The target is SsgA, a Streptomyces sporulation and cell division protein from Streptomycetaceae.

Target sequence: MGRGDQATVRVDTVAALDVSDAWVALVAVDLVYRSRDPLAVEMVLRAPGEEGISWTFAWEVLAQGQVEPTGEGDVRVRPSWGSTGIRCVEVALGPFPTVCVRLPEQDVVSFVNALRARVHGDLRQVAEALDCELAVIMADA

Starting antibody Fv, with heavy chain (HC) and light chain (LC) each numbered sequentially: VH: EVKLVESGEGLVKPGGSLKLSCAASGFSISKKVMSWVRQTPEKRLDWVAYILGDGSLAYYADTVKGRFTISRDNARNTLYLQMSSLKSEDTAMYYCTRLEFTRRGRKFDVWGTGTTVTVSS VL: DIVMTQSQKFMSTSVGDRVSVTCKASQNIGTALAWYQQKSGQSPKVVIYSASYRYSGVPDRFTGSGSGTDFTLTISNVQSEDLAEYFCHQNNQLPETFGGGTKLEIK

Predicted starting complex, target first:
Amino acid sequence: MGRGDQATVRVDTVAALDVSDAWVALVAVDLVYRSRDPLAVEMVLRAPGEEGISWTFAWEVLAQGQVEPTGEGDVRVRPSWGSTGIRCVEVALGPFPTVCVRLPEQDVVSFVNALRARVHGDLRQVAEALDCELAVIMADA
Amino acid sequence: EVKLVESGEGLVKPGGSLKLSCAASGFSISKKVMSWVRQTPEKRLDWVAYILGDGSLAYYADTVKGRFTISRDNARNTLYLQMSSLKSEDTAMYYCTRLEFTRRGRKFDVWGTGTTVTVSS
Amino acid sequence: DIVMTQSQKFMSTSVGDRVSVTCKASQNIGTALAWYQQKSGQSPKVVIYSASYRYSGVPDRFTGSGSGTDFTLTISNVQSEDLAEYFCHQNNQLPETFGGGTKLEIK
Repeated sequence: MGRGDQATVRVDTVAALDVSDAWVALVAVDLVYRSRDPLAVEMVLRAPGEEGISWTFAWEVLAQGQVEPTGEGDVRVRPSWGSTGIRCVEVALGPFPTVCVRLPEQDVVSFVNALRARVHGDLRQVAEALDCELAVIMADA
Repeated sequence: EVKLVESGEGLVKPGGSLKLSCAASGFSISKKVMSWVRQTPEKRLDWVAYILGDGSLAYYADTVKGRFTISRDNARNTLYLQMSSLKSEDTAMYYCTRLEFTRRGRKFDVWGTGTTVTVSS
Repeated sequence: DIVMTQSQKFMSTSVGDRVSVTCKASQNIGTALAWYQQKSGQSPKVVIYSASYRYSGVPDRFTGSGSGTDFTLTISNVQSEDLAEYFCHQNNQLPETFGGGTKLEIK
């Protein structure tokens, strides 16, 4: 039995952002999962001193994409090799022109592991809440 | 007490090599973006390199790319800079730095005391 | 590369005065700018980040302002311990670059 916003999983990291004109910037990235929206994750990108830009997509895209190329709409995730030969996770965002964010693999793995431990219980709780609402509506019929 | 201490100072000839070390204490460098910044005899500050917390990604100033390698040993809490094909322009005080990266922004919040590299015939 | 220009290499002032150190970026960097203070024989220390936020422990007589290409570090009520060289630094994009520095002297 959960409450709507207490089961948030959050991992904050620093990533490399490839800008479409071949510039690289270091950006803050927050990976956020909320129990009240158990189908989705939010990735928030922040340049220094700026408001974040938020992308919301299915958690499975991130979970599957860390091991093999996986896409959903304008979000595509794949494993990649960092410049030092250590693995990272690449997230390509948007239609053309595409922006690419490269995340440390360990941070993505930690985030996905934490949300996997919660997602089925959170899905059950949302489904039970919907069933209660439907029962009330049907009783009024 | 948060502290960074560089070592490996040296006088080398052009074309030579040198490896700098930076020992961190009072915090773990794991998960921290670490950097090298150098200061020339004319007091100009030049960013040299970044390395991300797990070591997967490293970035270099164009002036050192292909000649310098930043690396880290998180288990030993130590940052390295391997320098090769050294030029007289590389003569500087080399600082190890920690990047603090928060929602409000980023800055080099911890600097070492510096170690001197002199490249001269 | 983004060139950071500090047009005044030296500035002389007196205790109690107000002084402004300027920095110009060769292209728009938003607020991705930090100011570093370096006293003789010491490592640089951050004073201001994100153009206007004071780092922990920095006296409130230090203020940063500006965005885009033009930035200013203002020291009000200058104290003798403010004798130092001041550097601006852009961290909007790689390679990150510093200004040439402004040495503040107290007479």

All structures and outcomes here were computed, and none has been confirmed by experiment.

## Variant 1: HC Ala58Lys

HC Ala58, in CDR-H2, had a backbone hydrogen bond with Ser83 in a target loop. Relative to the starting design, Ala58Lys was predicted to make the antibody a much poorer binder, and it was dropped. The variant could not be placed reliably on the target. A long, charged side chain may be hard to accommodate so close to this loop.

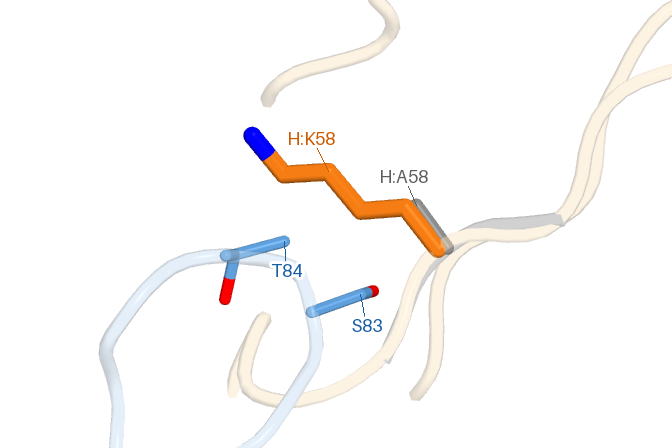
HC Ala58Lys overlaid on the earlier design's pose near target Ser83 and Thr84, with the old side chain gray, the new one orange and the target's residues blue. The close-ups each come from a single predicted structure, whose polar contacts are dashed; some don't hold up in repeat predictions, and the text doesn't count them.

## Variant 2: HC Tyr59Leu

HC Tyr59 rested against Ala16 and Val24 on the target's strands. With leucine there, the antibody ended up binding worse in the prediction, so tyrosine stayed. No dependable pose emerged, but leucine may cover these small nonpolar residues less well than a broad, flat ring.

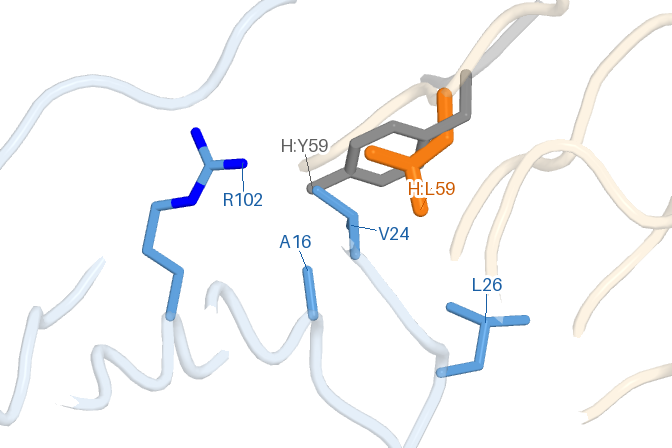
HC Tyr59Leu with target Ala16, Val24, Leu26 and Arg102.

## Variant 3: HC Leu57Phe and Phe101Ser

HC Leu57 packed against target Gly82 and Arg102, while HC Phe101, in CDR-H3, lay across target Val14, Leu26, Val27 and Ala28. With both changes built in, the target was expected to find the antibody an essentially unchanged partner, and neither was kept.

The new phenylalanine held the leucine's contacts and added target Cys88, whereas the serine only grazed target Val14 and Ala28. A gain may have offset a loss, or neither position mattered much.

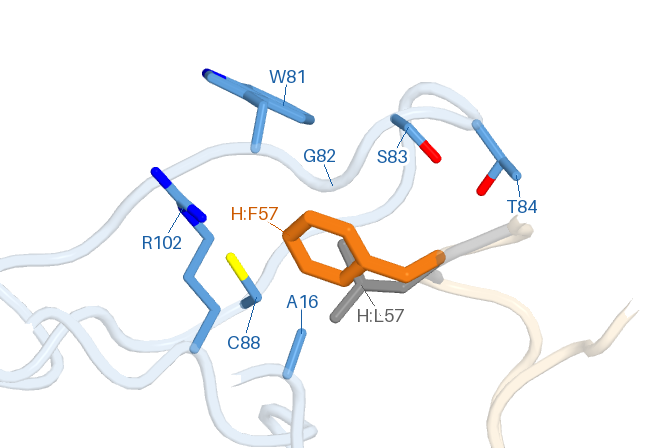
HC Leu57Phe with target residues including Gly82, Cys88 and Arg102.

## Variant 4: HC Leu52Asp and Tyr59Phe

HC Leu52 brushed target Val14, Ala15 and Leu26, and HC Tyr59 sat on target Ala16 and Val24. This variant's affinity was estimated to be far lower than that of the best design so far, and it was discarded. Its pose was uncertain. Putting a carboxylate against a nonpolar patch is a plausible cause, although losing the tyrosine hydroxyl could also have contributed.

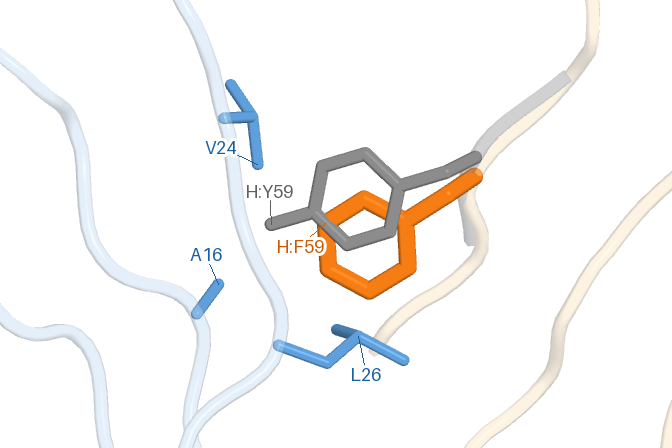
HC Tyr59Phe overlaid on the earlier design's pose, with target Ala16, Val24 and Leu26.

## Variant 5: HC Gly55Ala and Ala58Leu

HC Gly55 and Ala58 had backbone hydrogen bonds with target Thr84 and Ser83, respectively. Relative to the best design so far, the changes gave a roughly equivalent predicted binder and were not adopted.

Both new residues met the target loop only lightly. Their hydrogen bonds disappeared, as did some from HC Ser56, while HC Leu57 traded target Gly82 for Cys88 and Pro104. New packing may have compensated for the lost bonds.

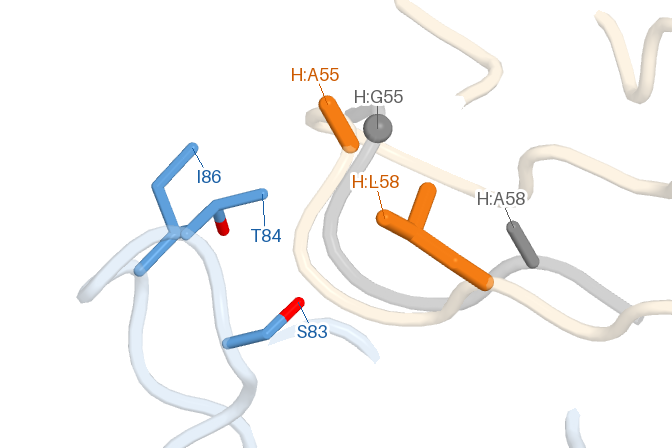
HC Gly55Ala and Ala58Leu with target Ser83, Thr84 and Ile86.

## Variant 6: HC Asp54Ser and Phe101Lys

HC Asp54 leaned on target Pro104, and HC Phe101 covered the patch around target Val14 and Leu26. With this pair, the antibody ended up binding much worse in the model, and both changes were dropped. No clear pose was found. Serine had been tolerated at HC 101 in variant 3, so lysine's charge on a nonpolar surface is a likelier problem than the missing ring. The effect of Asp54Ser could not be separated out.

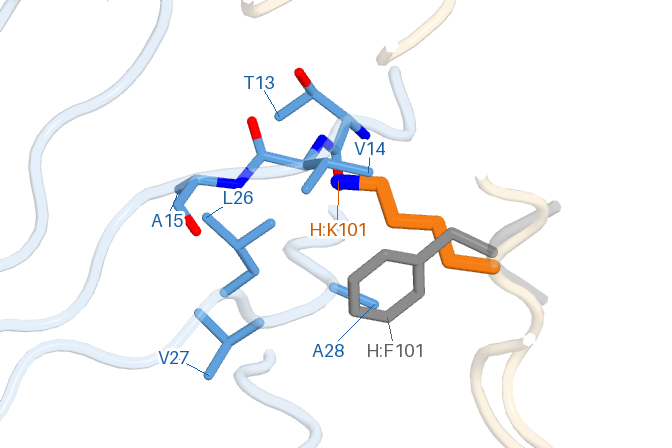
HC Phe101Lys overlaid on the earlier design's pose, with target residues including Val14, Leu26, Val27 and Ala28.

## Variant 7: HC Leu57Pro and Arg103Pro

HC Leu57 touched target Gly82 and Arg102. HC Arg103 formed a salt bridge with target Asp30 and packed on target Arg46, close to the like charges of that residue and target Arg10. With both prolines engineered in, the target was predicted to find the antibody a looser partner, so they were left out.

The binding arrangement was unresolved. Proline restricts the backbone and lacks an amide hydrogen, which could have disturbed either CDR, and the variant also gave up the side chain behind the salt bridge.

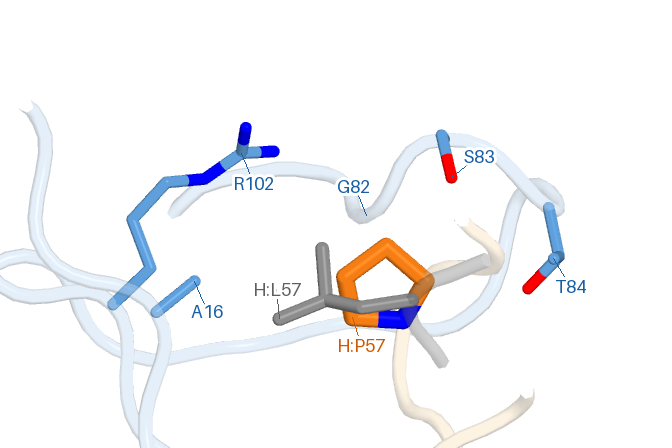
HC Leu57Pro overlaid on the earlier design's pose, with target residues including Gly82, Ser83, Thr84 and Arg102.

## Variant 8: HC Phe108Met

HC Phe108, at the base of CDR-H3, had no consistent contact with the target. The Phe108Met variant's affinity was estimated to be lower than that of the best design so far, and phenylalanine was retained. The pose was unreliable, and target contacts do not explain the loss. The ring may support the loop from within the antibody.

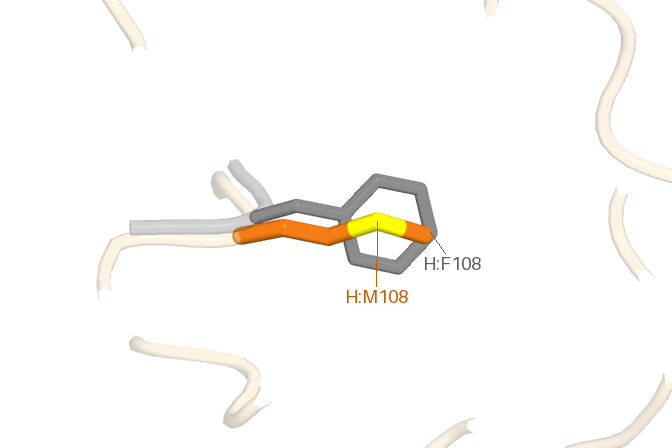
HC Phe108Met, with no target residue close enough to be drawn.

## Variant 9: HC Leu52Val

HC Leu52 made only light contact with target Val14, Ala15 and Leu26. Compared with the best design so far, Leu52Val made the antibody a far poorer binder in the prediction and was rejected. The model could not settle on a pose. Since valine is also nonpolar, leucine's reach and shape probably mattered, either against the target or within CDR-H2.

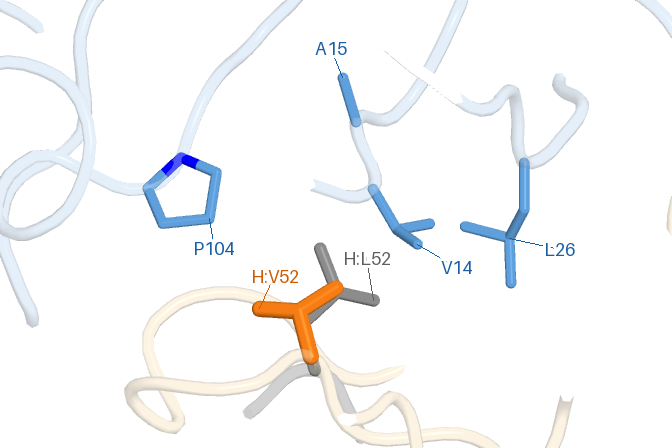
HC Leu52Val with target Val14, Ala15, Leu26 and Pro104.

## Variant 10: LC Thr31Val

LC Thr31, in CDR-L1, skimmed the target loop at Pro48 and Gly49. As for Thr31Val, the antibody was predicted to bind about as well as before, and threonine stayed. The similarly shaped valine made the same faint contacts, suggesting that the hydroxyl contributed little here.

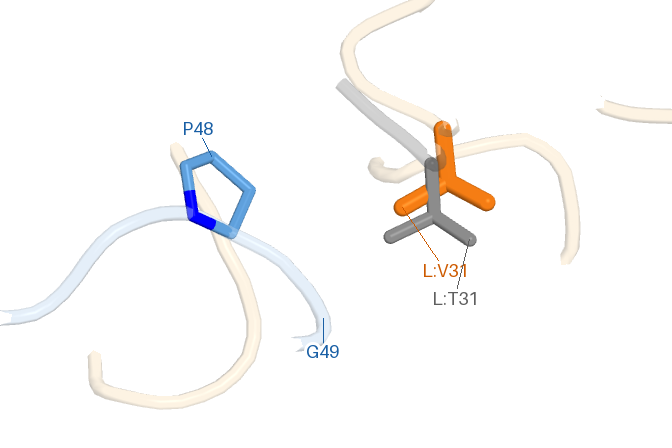
LC Thr31Val with target Pro48 and Gly49.

## Variant 11: HC Ala58Arg

This change returned to HC Ala58 and its backbone hydrogen bond with target Ser83. With arginine installed, the target was expected to find the antibody a looser partner, and alanine remained. As with lysine, no trustworthy pose resulted. Leucine had been tolerated in variant 5, so positive charge or length seems a better explanation than bulk alone.

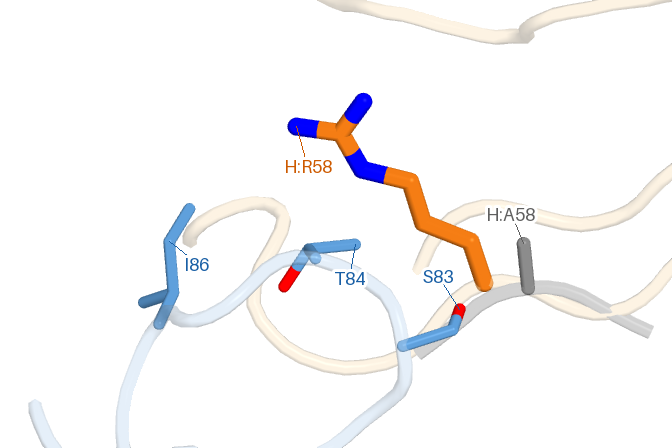
HC Ala58Arg with target Ser83, Thr84 and Ile86.

## Variant 12: HC Lys107Met and LC Asn92Phe

HC Lys107 had no lasting contact with the target, and LC Asn92, in CDR-L3, only grazed target Ala25. This variant's affinity was estimated to be higher than that of the best design so far, and both changes were carried forward.

The methionine also made no steady contact, but the phenylalanine packed against target Trp23. Pairing aromatic rings buries nonpolar surface and could explain the gain, though neither change was tried alone.

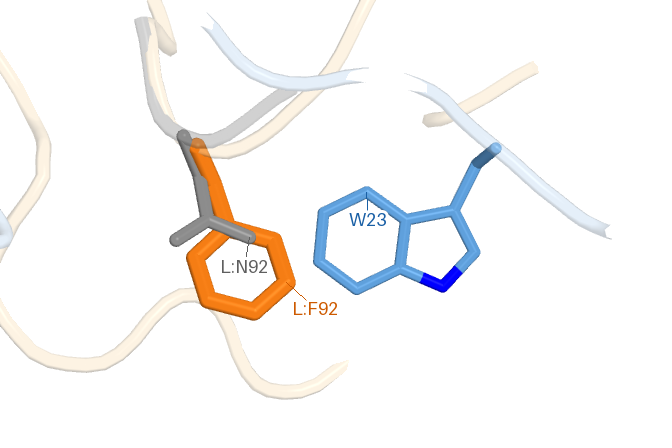
LC Asn92Phe with target Trp23.

## Variant 13: HC Leu57Ala and Leu99Tyr

HC Leu57 lay against target Gly82 and Arg102, while HC Leu99 scarcely reached target Leu26. Relative to the best design so far, now variant 12, the pair produced a comparable predicted binder and was not retained.

The alanine merely brushed target Ser83 and Thr84. The tyrosine packed on target Leu26, as HC Val33 now did too. Better coverage of that leucine may have balanced the packing lost in CDR-H2.

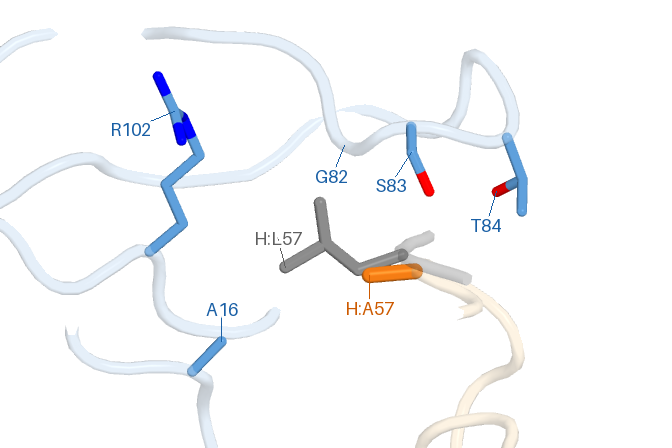
HC Leu57Ala with target residues including Gly82, Ser83, Thr84 and Arg102.

## Variant 14: HC Leu52Arg

In the best design so far, HC Leu52 packed against target Ala15. With arginine in its place, the antibody ended up with much worse predicted binding, so leucine stayed. The variant had no convincing pose. Together with the aspartate and valine variants, this suggested a site that needs both nonpolar character and a particular shape.

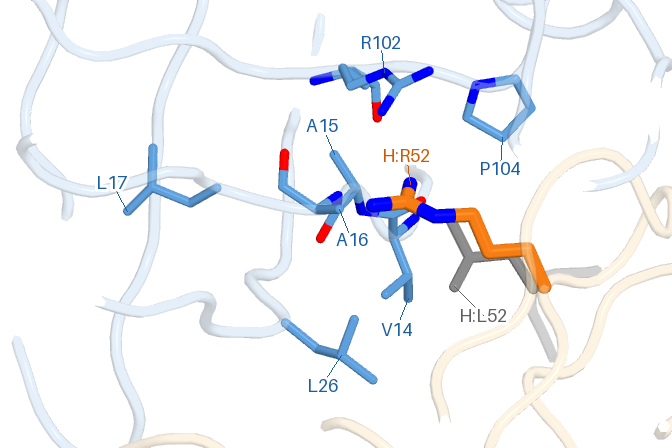
HC Leu52Arg overlaid on the earlier design's pose, with target residues including Val14, Ala15, Leu26 and Arg102.

## Variant 15: HC Ser56Ile and Phe101Met

HC Ser56 had backbone hydrogen bonds with target Ser83 and Thr84 and packed on target Ile86. HC Phe101 now rested on target Val14 and Val27. With both changes introduced, the target was predicted to find the antibody a looser partner, and neither was kept.

Both new residues preserved those contacts, and the isoleucine also reached target Pro104. HC Asp54 lost its contact with that proline, while HC Leu52 gained target Leu26. These small shifts do not clearly explain the decline.

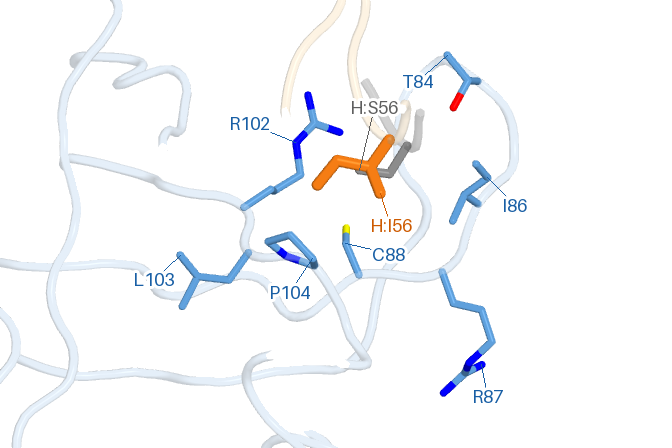
HC Ser56Ile with target residues including Thr84, Ile86 and Pro104.

## Variant 16: HC Ala58Ile and Arg104Pro

HC Ala58 had its backbone hydrogen bond with target Ser83, whereas HC Arg104 made no regular contact with the target. This variant's affinity was estimated to fall below that of the best design so far, and it was set aside.

The isoleucine packed on target Thr84 but lost the Ser83 bond, and the proline lightly touched target Gly49. HC Ser56 lost its backbone pairing with target Thr84, and HC Asp54 and Leu57 came away from target Pro104 and Gly82, respectively. Isoleucine may have displaced CDR-H2 without the compensating packing seen in variant 5, though the proline could share responsibility.

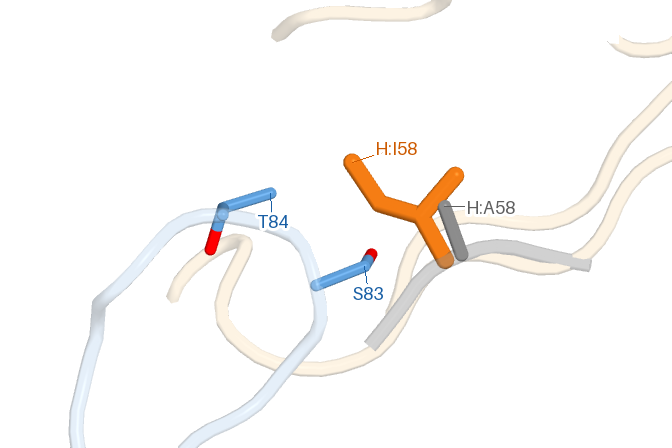
HC Ala58Ile with target Ser83 and Thr84.

## Variant 17: HC Arg106Tyr

HC Arg106, in CDR-H3, packed on target Leu26 and Pro48 and hydrogen-bonded to the Leu26 backbone. Relative to the best design so far, Arg106Tyr was predicted to make the antibody a far better binder, and it was kept.

Tyrosine gave up the hydrogen bond but still packed on both residues. A rigid aromatic ring probably suits leucine and proline better than a flexible, charged side chain that is costly to pull out of water.

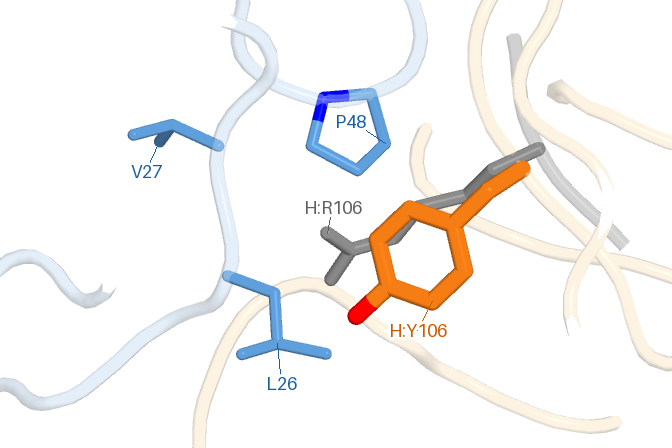
HC Arg106Tyr with target Leu26, Val27 and Pro48.

## What this target wants

The best design overall was variant 17, carrying HC Arg106Tyr, HC Lys107Met and LC Asn92Phe. It had a confidently modelled interface and was predicted to bind far better than the starting design.

Final sequence: VH: EVKLVESGEGLVKPGGSLKLSCAASGFSISKKVMSWVRQTPEKRLDWVAYILGDGSLAYYADTVKGRFTISRDNARNTLYLQMSSLKSEDTAMYYCTRLEFTRRGYMFDVWGTGTTVTVSS VL: DIVMTQSQKFMSTSVGDRVSVTCKASQNIGTALAWYQQKSGQSPKVVIYSASYRYSGVPDRFTGSGSGTDFTLTISNVQSEDLAEYFCHQNFQLPETFGGGTKLEIK

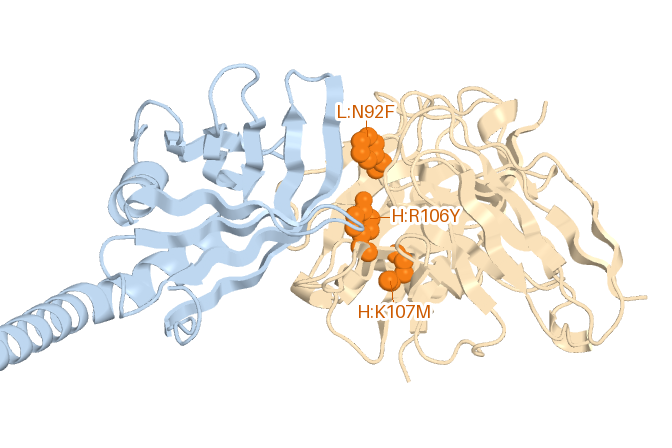
The whole final complex, with the target pale blue, the binder pale orange and the side chains that differ from the start as orange spheres.

The predictions favor aromatic side chains over the target's nonpolar patches. The clearest case is tyrosine at HC 106, against target Leu26 and Pro48. Phenylalanine at LC 92, against target Trp23, is also favored, although it was only tried alongside HC Lys107Met. HC Val33, Tyr50 and Phe101 add packing around target Val14 and Leu26.

They also favor keeping leucine at HC 52 over target Ala15, tyrosine at HC 59 over target Ala16 and Val24, and phenylalanine at HC 108, away from the target. Small residues at HC 55, 56 and 58 preserve backbone hydrogen bonds with target Ser83 and Thr84, and no variant that enlarged them came out ahead. The final model also had LC Leu94 pairing its backbone with target Val24, and a salt bridge between HC Lys31 and target Asp107.

LC 31 accepted valine, and HC 57 accepted phenylalanine or alanine in paired changes. The predictions argue against charge at HC 52 and long, positive side chains at HC 58. Lysine at HC 101 and the prolines tried in the heavy-chain CDRs also look best avoided, though each was only seen in combination with another change.